# Changing a nanobody against an archaeal phosphoribosyltransferase domain

The surface this nanobody covers includes a short strand, a helix carrying both acidic and basic side chains, and nearby loops with charged and greasy patches. It belongs to a phosphoribosyltransferase domain-containing protein from an unclassified Candidatus Bathyarchaeota archaeon.

Target sequence: MKIVEWDEYTTLLDKLNESIQLRSFDGIVAIGRGGCIIGAFLASKLGLPTFYPVFVRHVGRGNNVRIVAHDTISSFMNTLAQTEFLQGNFLVVDDWLCEGRAMEFILDRMPKGASVTTMVMFNRKGSEFKPDYVGEYLEEEEREIMFPYDALG

Starting nanobody: QVQLVESGGGLVQAGGSLRLSCAASGSDNPIKPNGWYRQAPGKQREVVATSYIVKPPQYADSVKGRFTISRDNDKNTVDLQMNNLKPEDTADYYCRARELISVIEEEIYWGQGTQVTVSS

Here is the predicted structure of the unmutated complex.
Amino acid sequence: MKIVEWDEYTTLLDKLNESIQLRSFDGIVAIGRGGCIIGAFLASKLGLPTFYPVFVRHVGRGNNVRIVAHDTISSFMNTLAQTEFLQGNFLVVDDWLCEGRAMEFILDRMPKGASVTTMVMFNRKGSEFKPDYVGEYLEEEEREIMFPYDALG
Amino acid sequence: QVQLVESGGGLVQAGGSLRLSCAASGSDNPIKPNGWYRQAPGKQREVVATSYIVKPPQYADSVKGRFTISRDNDKNTVDLQMNNLKPEDTADYYCRARELISVIEEEIYWGQGTQVTVSS
Repeated sequence: MKIVEWDEYTTLLDKLNESIQLRSFDGIVAIGRGGCIIGAFLASKLGLPTFYPVFVRHVGRGNNVRIVAHDTISSFMNTLAQTEFLQGNFLVVDDWLCEGRAMEFILDRMPKGASVTTMVMFNRKGSEFKPDYVGEYLEEEEREIMFPYDALG
Repeated sequence: QVQLVESGGGLVQAGGSLRLSCAASGSDNPIKPNGWYRQAPGKQREVVATSYIVKPPQYADSVKGRFTISRDNDKNTVDLQMNNLKPEDTADYYCRARELISVIEEEIYWGQGTQVTVSS
């Protein structure tokens, strides 16, 4: 299990921000609690008025794995389903990408006119999905990270 | 009931080509076959190629430049063109698809597999 302290976390936040300073985005889609922290930071740095939190979980094992968004927090997903012509350049952010199922869930629900850039703070080597921006790679065997906000509680 | 049927596998000489095809059926919900995976004997399943609507396809480093994924959303199919095949490409090849159950829910399905054998 990798343990991340606030100093390392802050350094990686700055690295992620620097990697996109020459880009512009119309919005940020933030996956989970960790994506929301990163997303709020980047929205402030990019001068964006809002970001879109989404929460997704995996259900089941073996042959049938379901991906389910939390209905009380899935307002962006409902917006996407109602607006086939949502246009813009979106940054999709998560804190930890093991295989990338949540990213793929979002990508397949984006309208055809949207352009999507993907970013994670940590990415497992050997992940099925490959994000566009990565703060730090972890070894293929690494399956768990404790972030500084997880230690608080 | 969602069913994924792979075809196009077989025995081929090194340097040869094969085209795999995967067709999805059996649901009133949209089905999006969009990935090819492989598993060699005694090894873990690995991603070979994945197709996305809003991004370019992604490939395993070992197949870049040799394999090409393509999909037909109208026919619910995904194909894998495999050129310049090597003995290391020998494996069972599996199609993956997603069934869009609702705006907030999807389910992942795997095909039964098609065997590719590349002889030296």

Numbering runs sequentially along each chain, with no antibody scheme. Every structure and outcome here is computed, and only experiment could confirm them.

The binder's CDR3 loop pairs its backbone with the target's strand from V65 to A69 and reaches the helix from R101 to R109. CDR2 covers the target's L107, V116 and F129. Each step changes the best design so far, initially the starting nanobody.

## R98N and E105P

The binder's R98 forms a salt bridge with the target's D108, and its E105 forms one with the target's R66. Does binding go up, go down or stay flat with R98N and E105P?

Predicted binding goes sharply down, and no reliable pose emerges. Both changes remove a charge partner, and proline may also distort the paired strand.

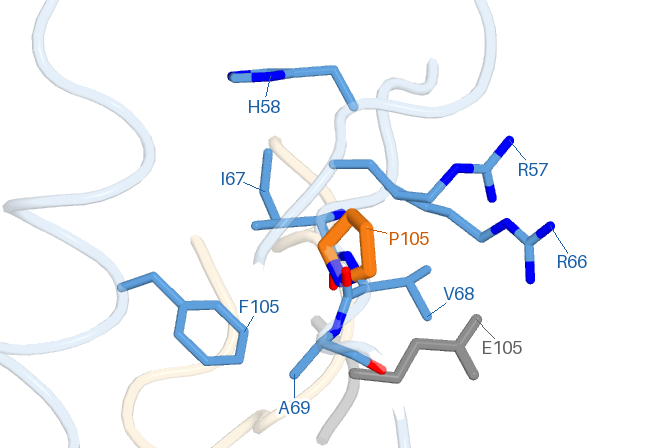
E105P is laid onto the earlier pose near the target's R66, I67 and V68, with the old side chain gray, the new one orange and target residues blue. In every panel, a dashed line is a polar contact in that particular model; the discussion ignores those that don't recur across predictions.

## E105M and E106M

The binder's E105 and E106 pair with the target's R66 and R109, respectively. Should E105M with E106M be avoided?

Yes, predicted binding drops. The methionines keep the backbone hydrogen bonds and still rest against the target, but both salt bridges vanish. Greasy contact seems a poor substitute for pairing with these arginines.

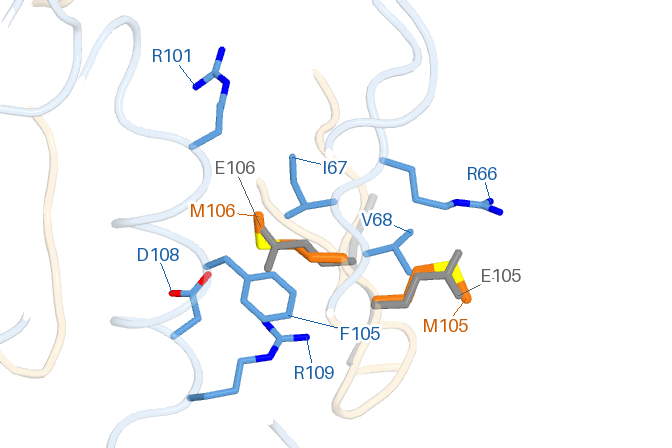
E105M and E106M are shown with the target's R66, V68, F105 and R109.

## R98G and L100I

The binder's R98 lies against the target's E104 and pairs with D108, while its L100 only grazes the target's R109. How do R98G and L100I affect recognition?

Predicted recognition suffers badly, with no trustworthy pose. Glycine removes a charge and loosens the loop, a likelier cause than the modest swap at 100, though neither is tested alone.

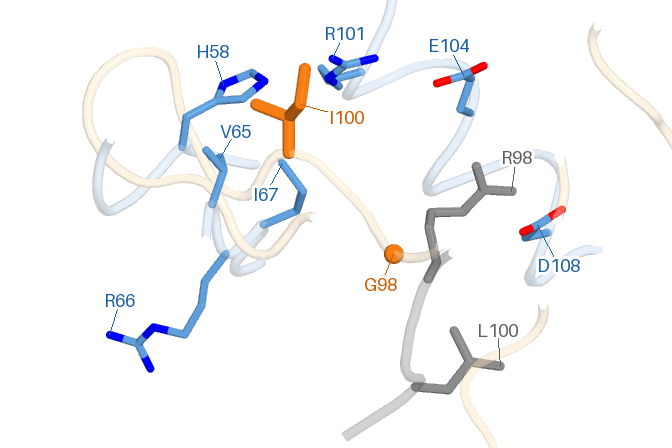
R98G and L100I are laid onto the earlier pose near the target's R101, E104 and D108.

## V54E and R98Y

The binder's V54 nestles among the target's L107, M110 and V116, and its R98 pairs with the target's D108. What comes of V54E with R98Y?

A large predicted reduction, with the placement left uncertain. Glutamate brings charge to a greasy patch, and tyrosine cannot form a salt bridge. Either could be costly.

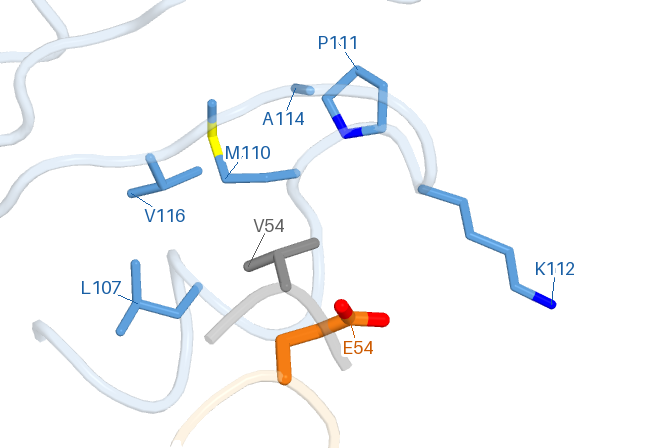
V54E is shown with the target's L107, M110, K112 and V116.

## R96Y and E106R

The binder's R96 bridges to the target's E104 and E128, and its E106 to the target's R109. Would passing over R96Y with E106R mean missing a better binder?

No, predicted binding declines steeply and no dependable pose is found. Probably the lost bridges hurt, as may setting an arginine beside the target's own.

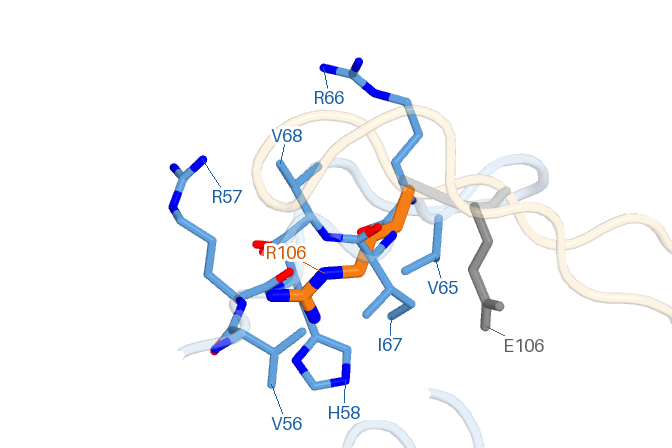
E106R is laid onto the earlier pose near the target's V65, R66 and I67.

## V103E and E107A

The binder's V103 touches the target's M77 and A81, and its E107 leans on the target's R66. Do V103E and E107A give better affinity than the best design so far?

Yes, predicted affinity is better, and both changes carry forward. E103 hydrogen bonds to the target's S74 and keeps the backbone bond to R109, while the binder's A107 hardly reaches the target. The new polar contact may explain the gain, although a few contacts elsewhere loosen and neither change is isolated.

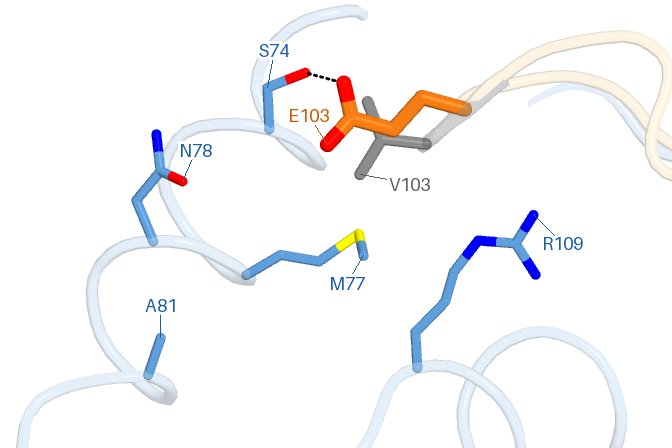
V103E is shown with the target's S74, M77, A81 and R109.

## Y52K and R98P

The binder's Y52 hydrogen bonds to the target's E104 and lies against F129. Its R98 still pairs with the target's D108. Up, down or flat for Y52K with R98P?

Far down in the prediction, with no settled pose. Lysine gives up the aromatic ring, while proline removes a charge and constrains the loop. Both plausibly contribute.

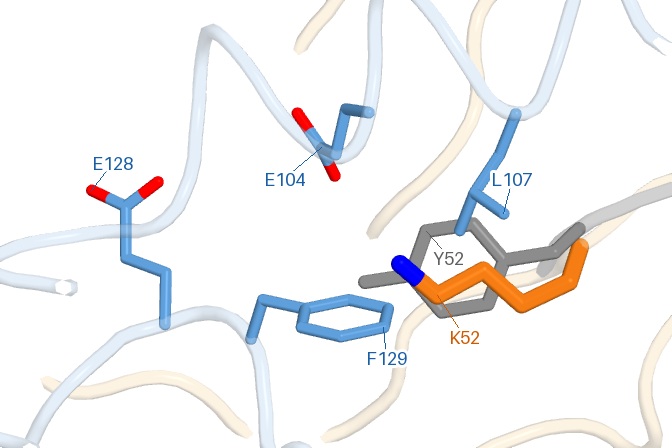
Y52K is laid onto the earlier pose near the target's E104, L107 and F129.

## I53M and R98D

The binder's I53 rests on the target's K112, and its R98 sits by the target's D108 and R109. Are I53M and R98D a pair to avoid?

Yes, predicted binding drops steeply and the pose becomes unreliable. Aspartate would face the target's acidic D108, so repulsion is a reasonable guess. The part played by methionine is unknown.

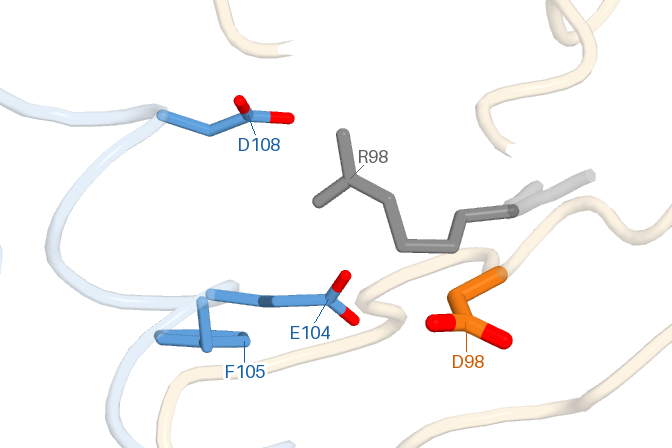
R98D is laid onto the earlier pose near the target's E104, F105 and D108.

## R98K and I104L

The binder's R98 pairs with the target's D108 but is also near the like-charged R109. Its I104 contacts the target's A69 and I73. What do R98K and I104L do to recognition?

Predicted recognition improves, and both changes are kept. K98 holds the salt bridge without crowding the target's R109. L104 preserves the backbone bond to the target's A69 and now touches D71. Keeping the attraction while easing a repulsion may help, though leucine could share the credit.

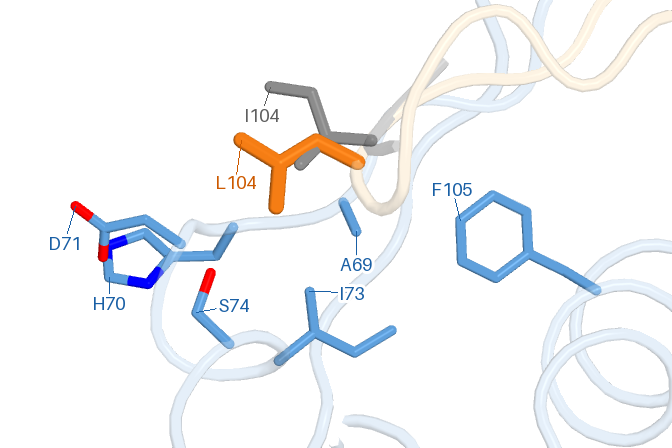
I104L is shown with the target's A69, D71 and I73.

## K55M and E106W

The binder's K55 bonds to the backbone of the target's V116 and pairs with D132. Its E106 pairs with the target's R109 but lies near the acidic D108. What is the outcome of K55M with E106W?

A reduction in predicted binding. M55 touches the target's F129, and W106 spreads across the target's I67, E104, F105 and D108. Both salt bridges go, as do the side-chain hydrogen bonds of the binder's Y52 and E103. Extra bulk apparently fails to repay those losses.

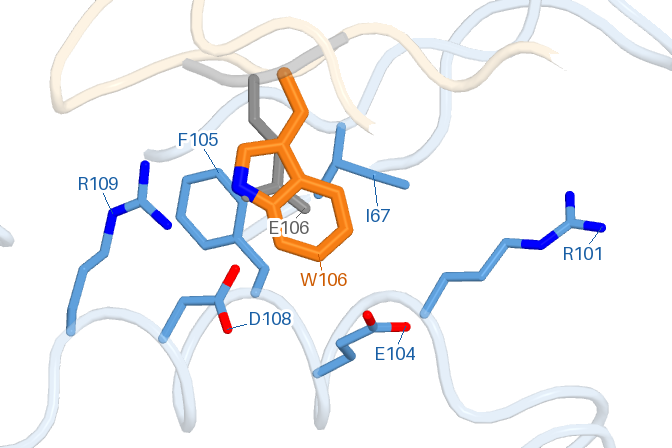
E106W is shown with the target's I67, E104, F105, D108 and R109.

## L100F and E106T

The binder's L100 only brushes the target's R109, and its E106 sits between attraction to that arginine and repulsion from the target's D108. Would passing over L100F with E106T mean missing a better binder?

Yes, this pair is predicted to bind better, and it becomes the best design so far. F100 settles against the target's D108. T106 keeps the backbone bond to the target's I67, touches F105 and hydrogen bonds to R109. Threonine suits strands and holds the arginine without repelling the aspartate, which may help alongside the new ring contact.

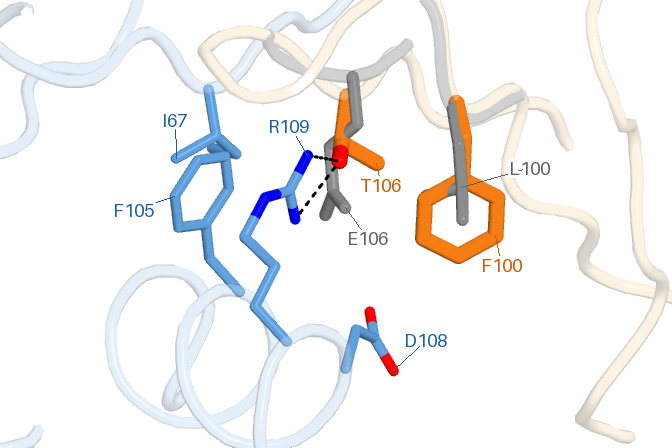
L100F and E106T are shown with the target's I67, F105, D108 and R109.

## F100M and T106F

The binder's F100 covers the target's D108, and its T106 bonds to the target's R109. Do F100M and T106F give better affinity?

No, predicted affinity is poorer. M100 makes only glancing contact. F106 reaches the target's I67, E104 and F105 but cannot hydrogen bond to R109, and the binder's Y52 loses its hydrogen bond. As with tryptophan, a ring at 106 may disturb polar contacts.

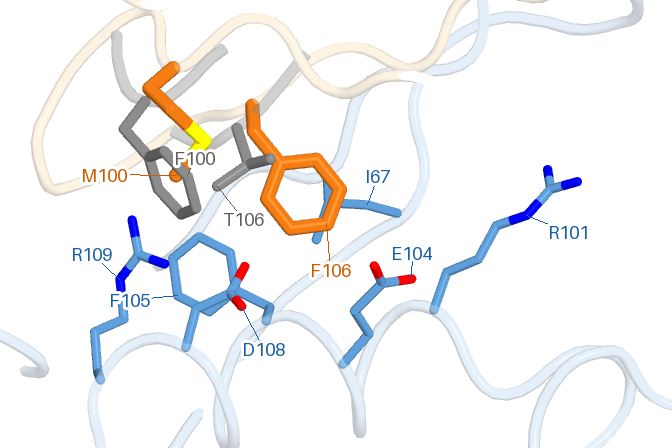
F100M and T106F are shown with the target's I67, E104, F105, D108 and R109.

## S102F and T106K

The binder's S102 and T106 both hydrogen bond to the target's R109, through backbone and side chain respectively. Up, down or flat with S102F and T106K?

Predicted binding is far down, with no credible pose. Lysine, like arginine earlier, would put positive charge beside the target's R109, and phenylalanine may crowd the loop.

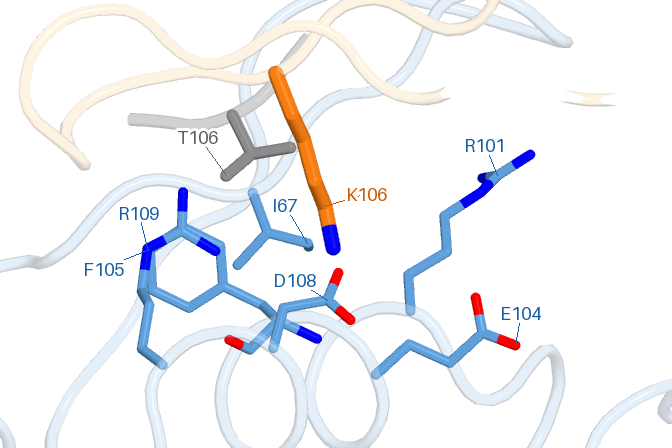
T106K is shown with the target's I67, F105, D108 and R109.

## S102R and E103Y

The backbones of the binder's S102 and E103 hold the target's R109, and E103 also bonds to the target's S74. Should S102R with E103Y be avoided?

Yes, predicted binding drops greatly. R102 loses the backbone bond, and Y103 trades the target's S74 for contact with M77. A weaker polar network, with added positive charge near the target's R109, is the likely reason.

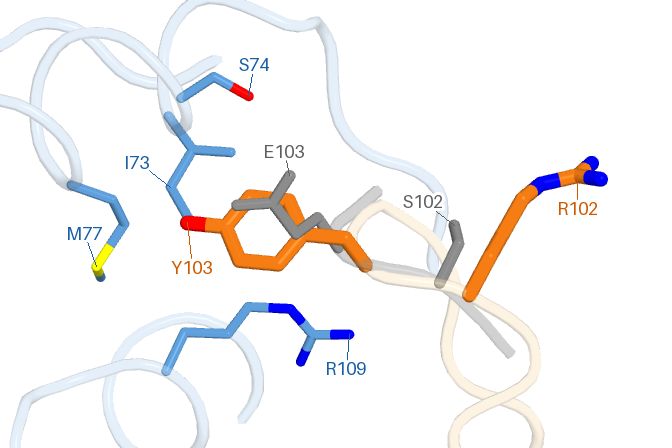
S102R and E103Y are shown with the target's S74, M77 and R109.

## L104N and T106S

The binder's L104 and T106 pair their backbones with the target's A69 and I67, and their side chains touch the target's D71 and F105. How does recognition fare with L104N and T106S?

It suffers severely in the prediction, and no pose is convincing. Serine retains a hydroxyl, so that alone seems insufficient here. Both replacements offer less greasy surface and favor strands less.

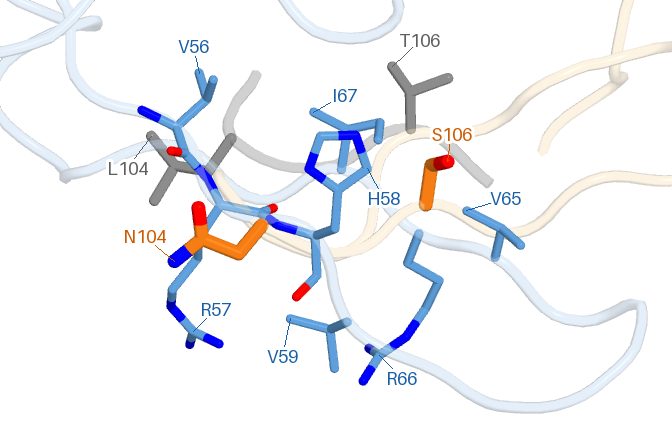
L104N and T106S are laid onto the earlier pose near the target's V65, R66 and I67.

## T50D and I108A

The binder's T50 lies just within reach of the target's E104, and its I108 pairs backbones with the target's V65. What follows from T50D with I108A?

A large predicted reduction, leaving the pose in doubt. Aspartate may repel the target's glutamate, and alanine may support the strand less well than isoleucine.

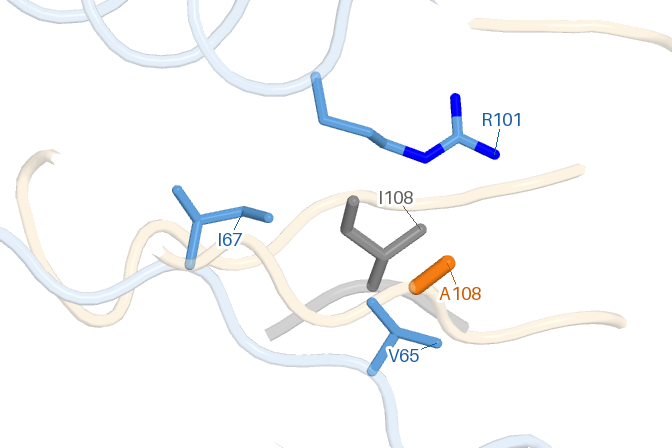
I108A is laid onto the earlier pose near the target's V65, I67 and R101.

## E103I and T106P

The binder's E103 bonds to the target's S74 and R109, and its T106 to the target's I67 and R109. Would skipping E103I with T106P mean missing a better binder?

No, predicted binding declines sharply. All those bonds disappear, and I103 pairs with the target's A69 instead. Proline has no backbone hydrogen to donate, which probably disrupts the strand pairing.

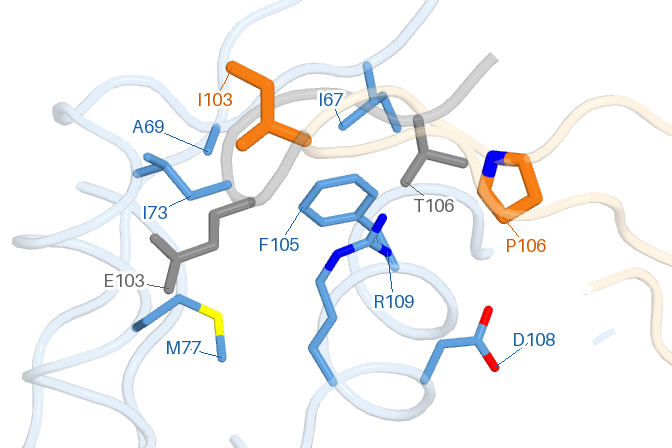
E103I and T106P are shown with the target's I67, A69, F105 and R109.

## K98R and E103I

In the best design so far, K98 bridges to both the target's E104 and D108, while E103 bonds to the target's S74. Do K98R and E103I give better affinity?

No, predicted affinity is poorer. R98 keeps the bridge to the target's D108 but not E104, and I103 exchanges the target's S74 for M77. The binder's F100 also shifts from the target's D108 to R109. The lost polar contacts probably account for the decline.

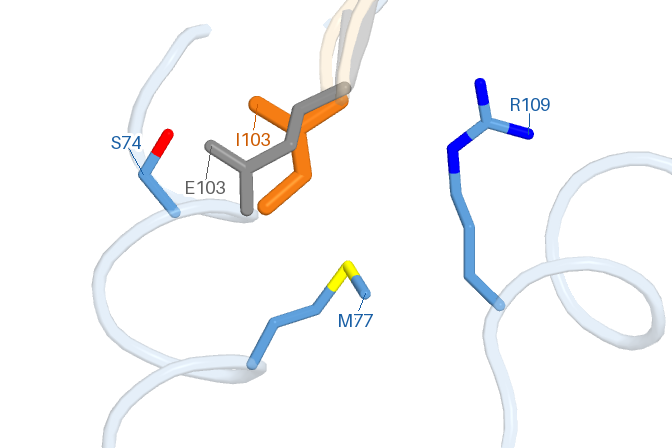
E103I is shown with the target's S74, M77 and R109.

## What this target wants

The best design overall carries R98K, L100F, V103E, I104L, E106T and E107A. It is predicted to bind far better than the start, with a confidently modelled interface.

Final nanobody: QVQLVESGGGLVQAGGSLRLSCAASGSDNPIKPNGWYRQAPGKQREVVATSYIVKPPQYADSVKGRFTISRDNDKNTVDLQMNNLKPEDTADYYCRAKEFISELETAIYWGQGTQVTVSS

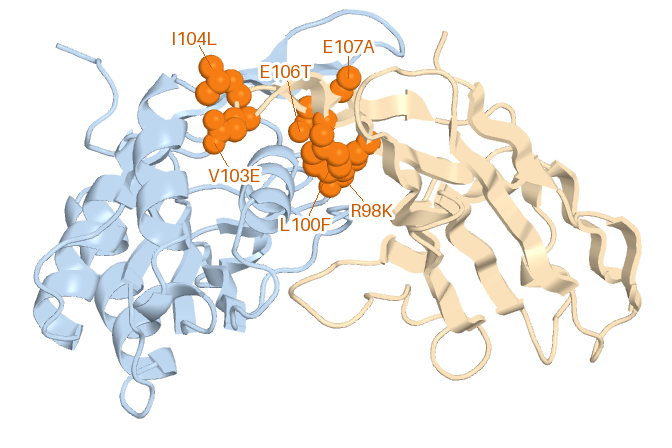
The final complex shows the target in pale blue, the binder in pale orange and the side chains that differ from the start as orange spheres.

Because the changes come in pairs, single-position preferences remain inferences. The predictions favor a CDR3 whose positions 104, 106 and 108 pair with the target's A69, I67 and V65, using leucine, threonine and isoleucine. They favor positive side chains at binder positions 96 and 98, with lysine at 98, facing the target's acidic E104, D108 and E128. Glutamates at binder positions 103 and 105 serve the target's S74 and R66, phenylalanine at 100 covers the target's D108, and alanine suffices at 107.

In CDR2, the favored designs retain an aromatic hydrogen bonder at 52, greasy side chains at 53 and 54, and lysine at 55 for the target's D132.

The predictions disfavor losing the positive charge at binder position 98, adding positive charge or bulk at 102 or 106, putting proline in the paired strand, and trading well-placed polar contacts for greasy surface.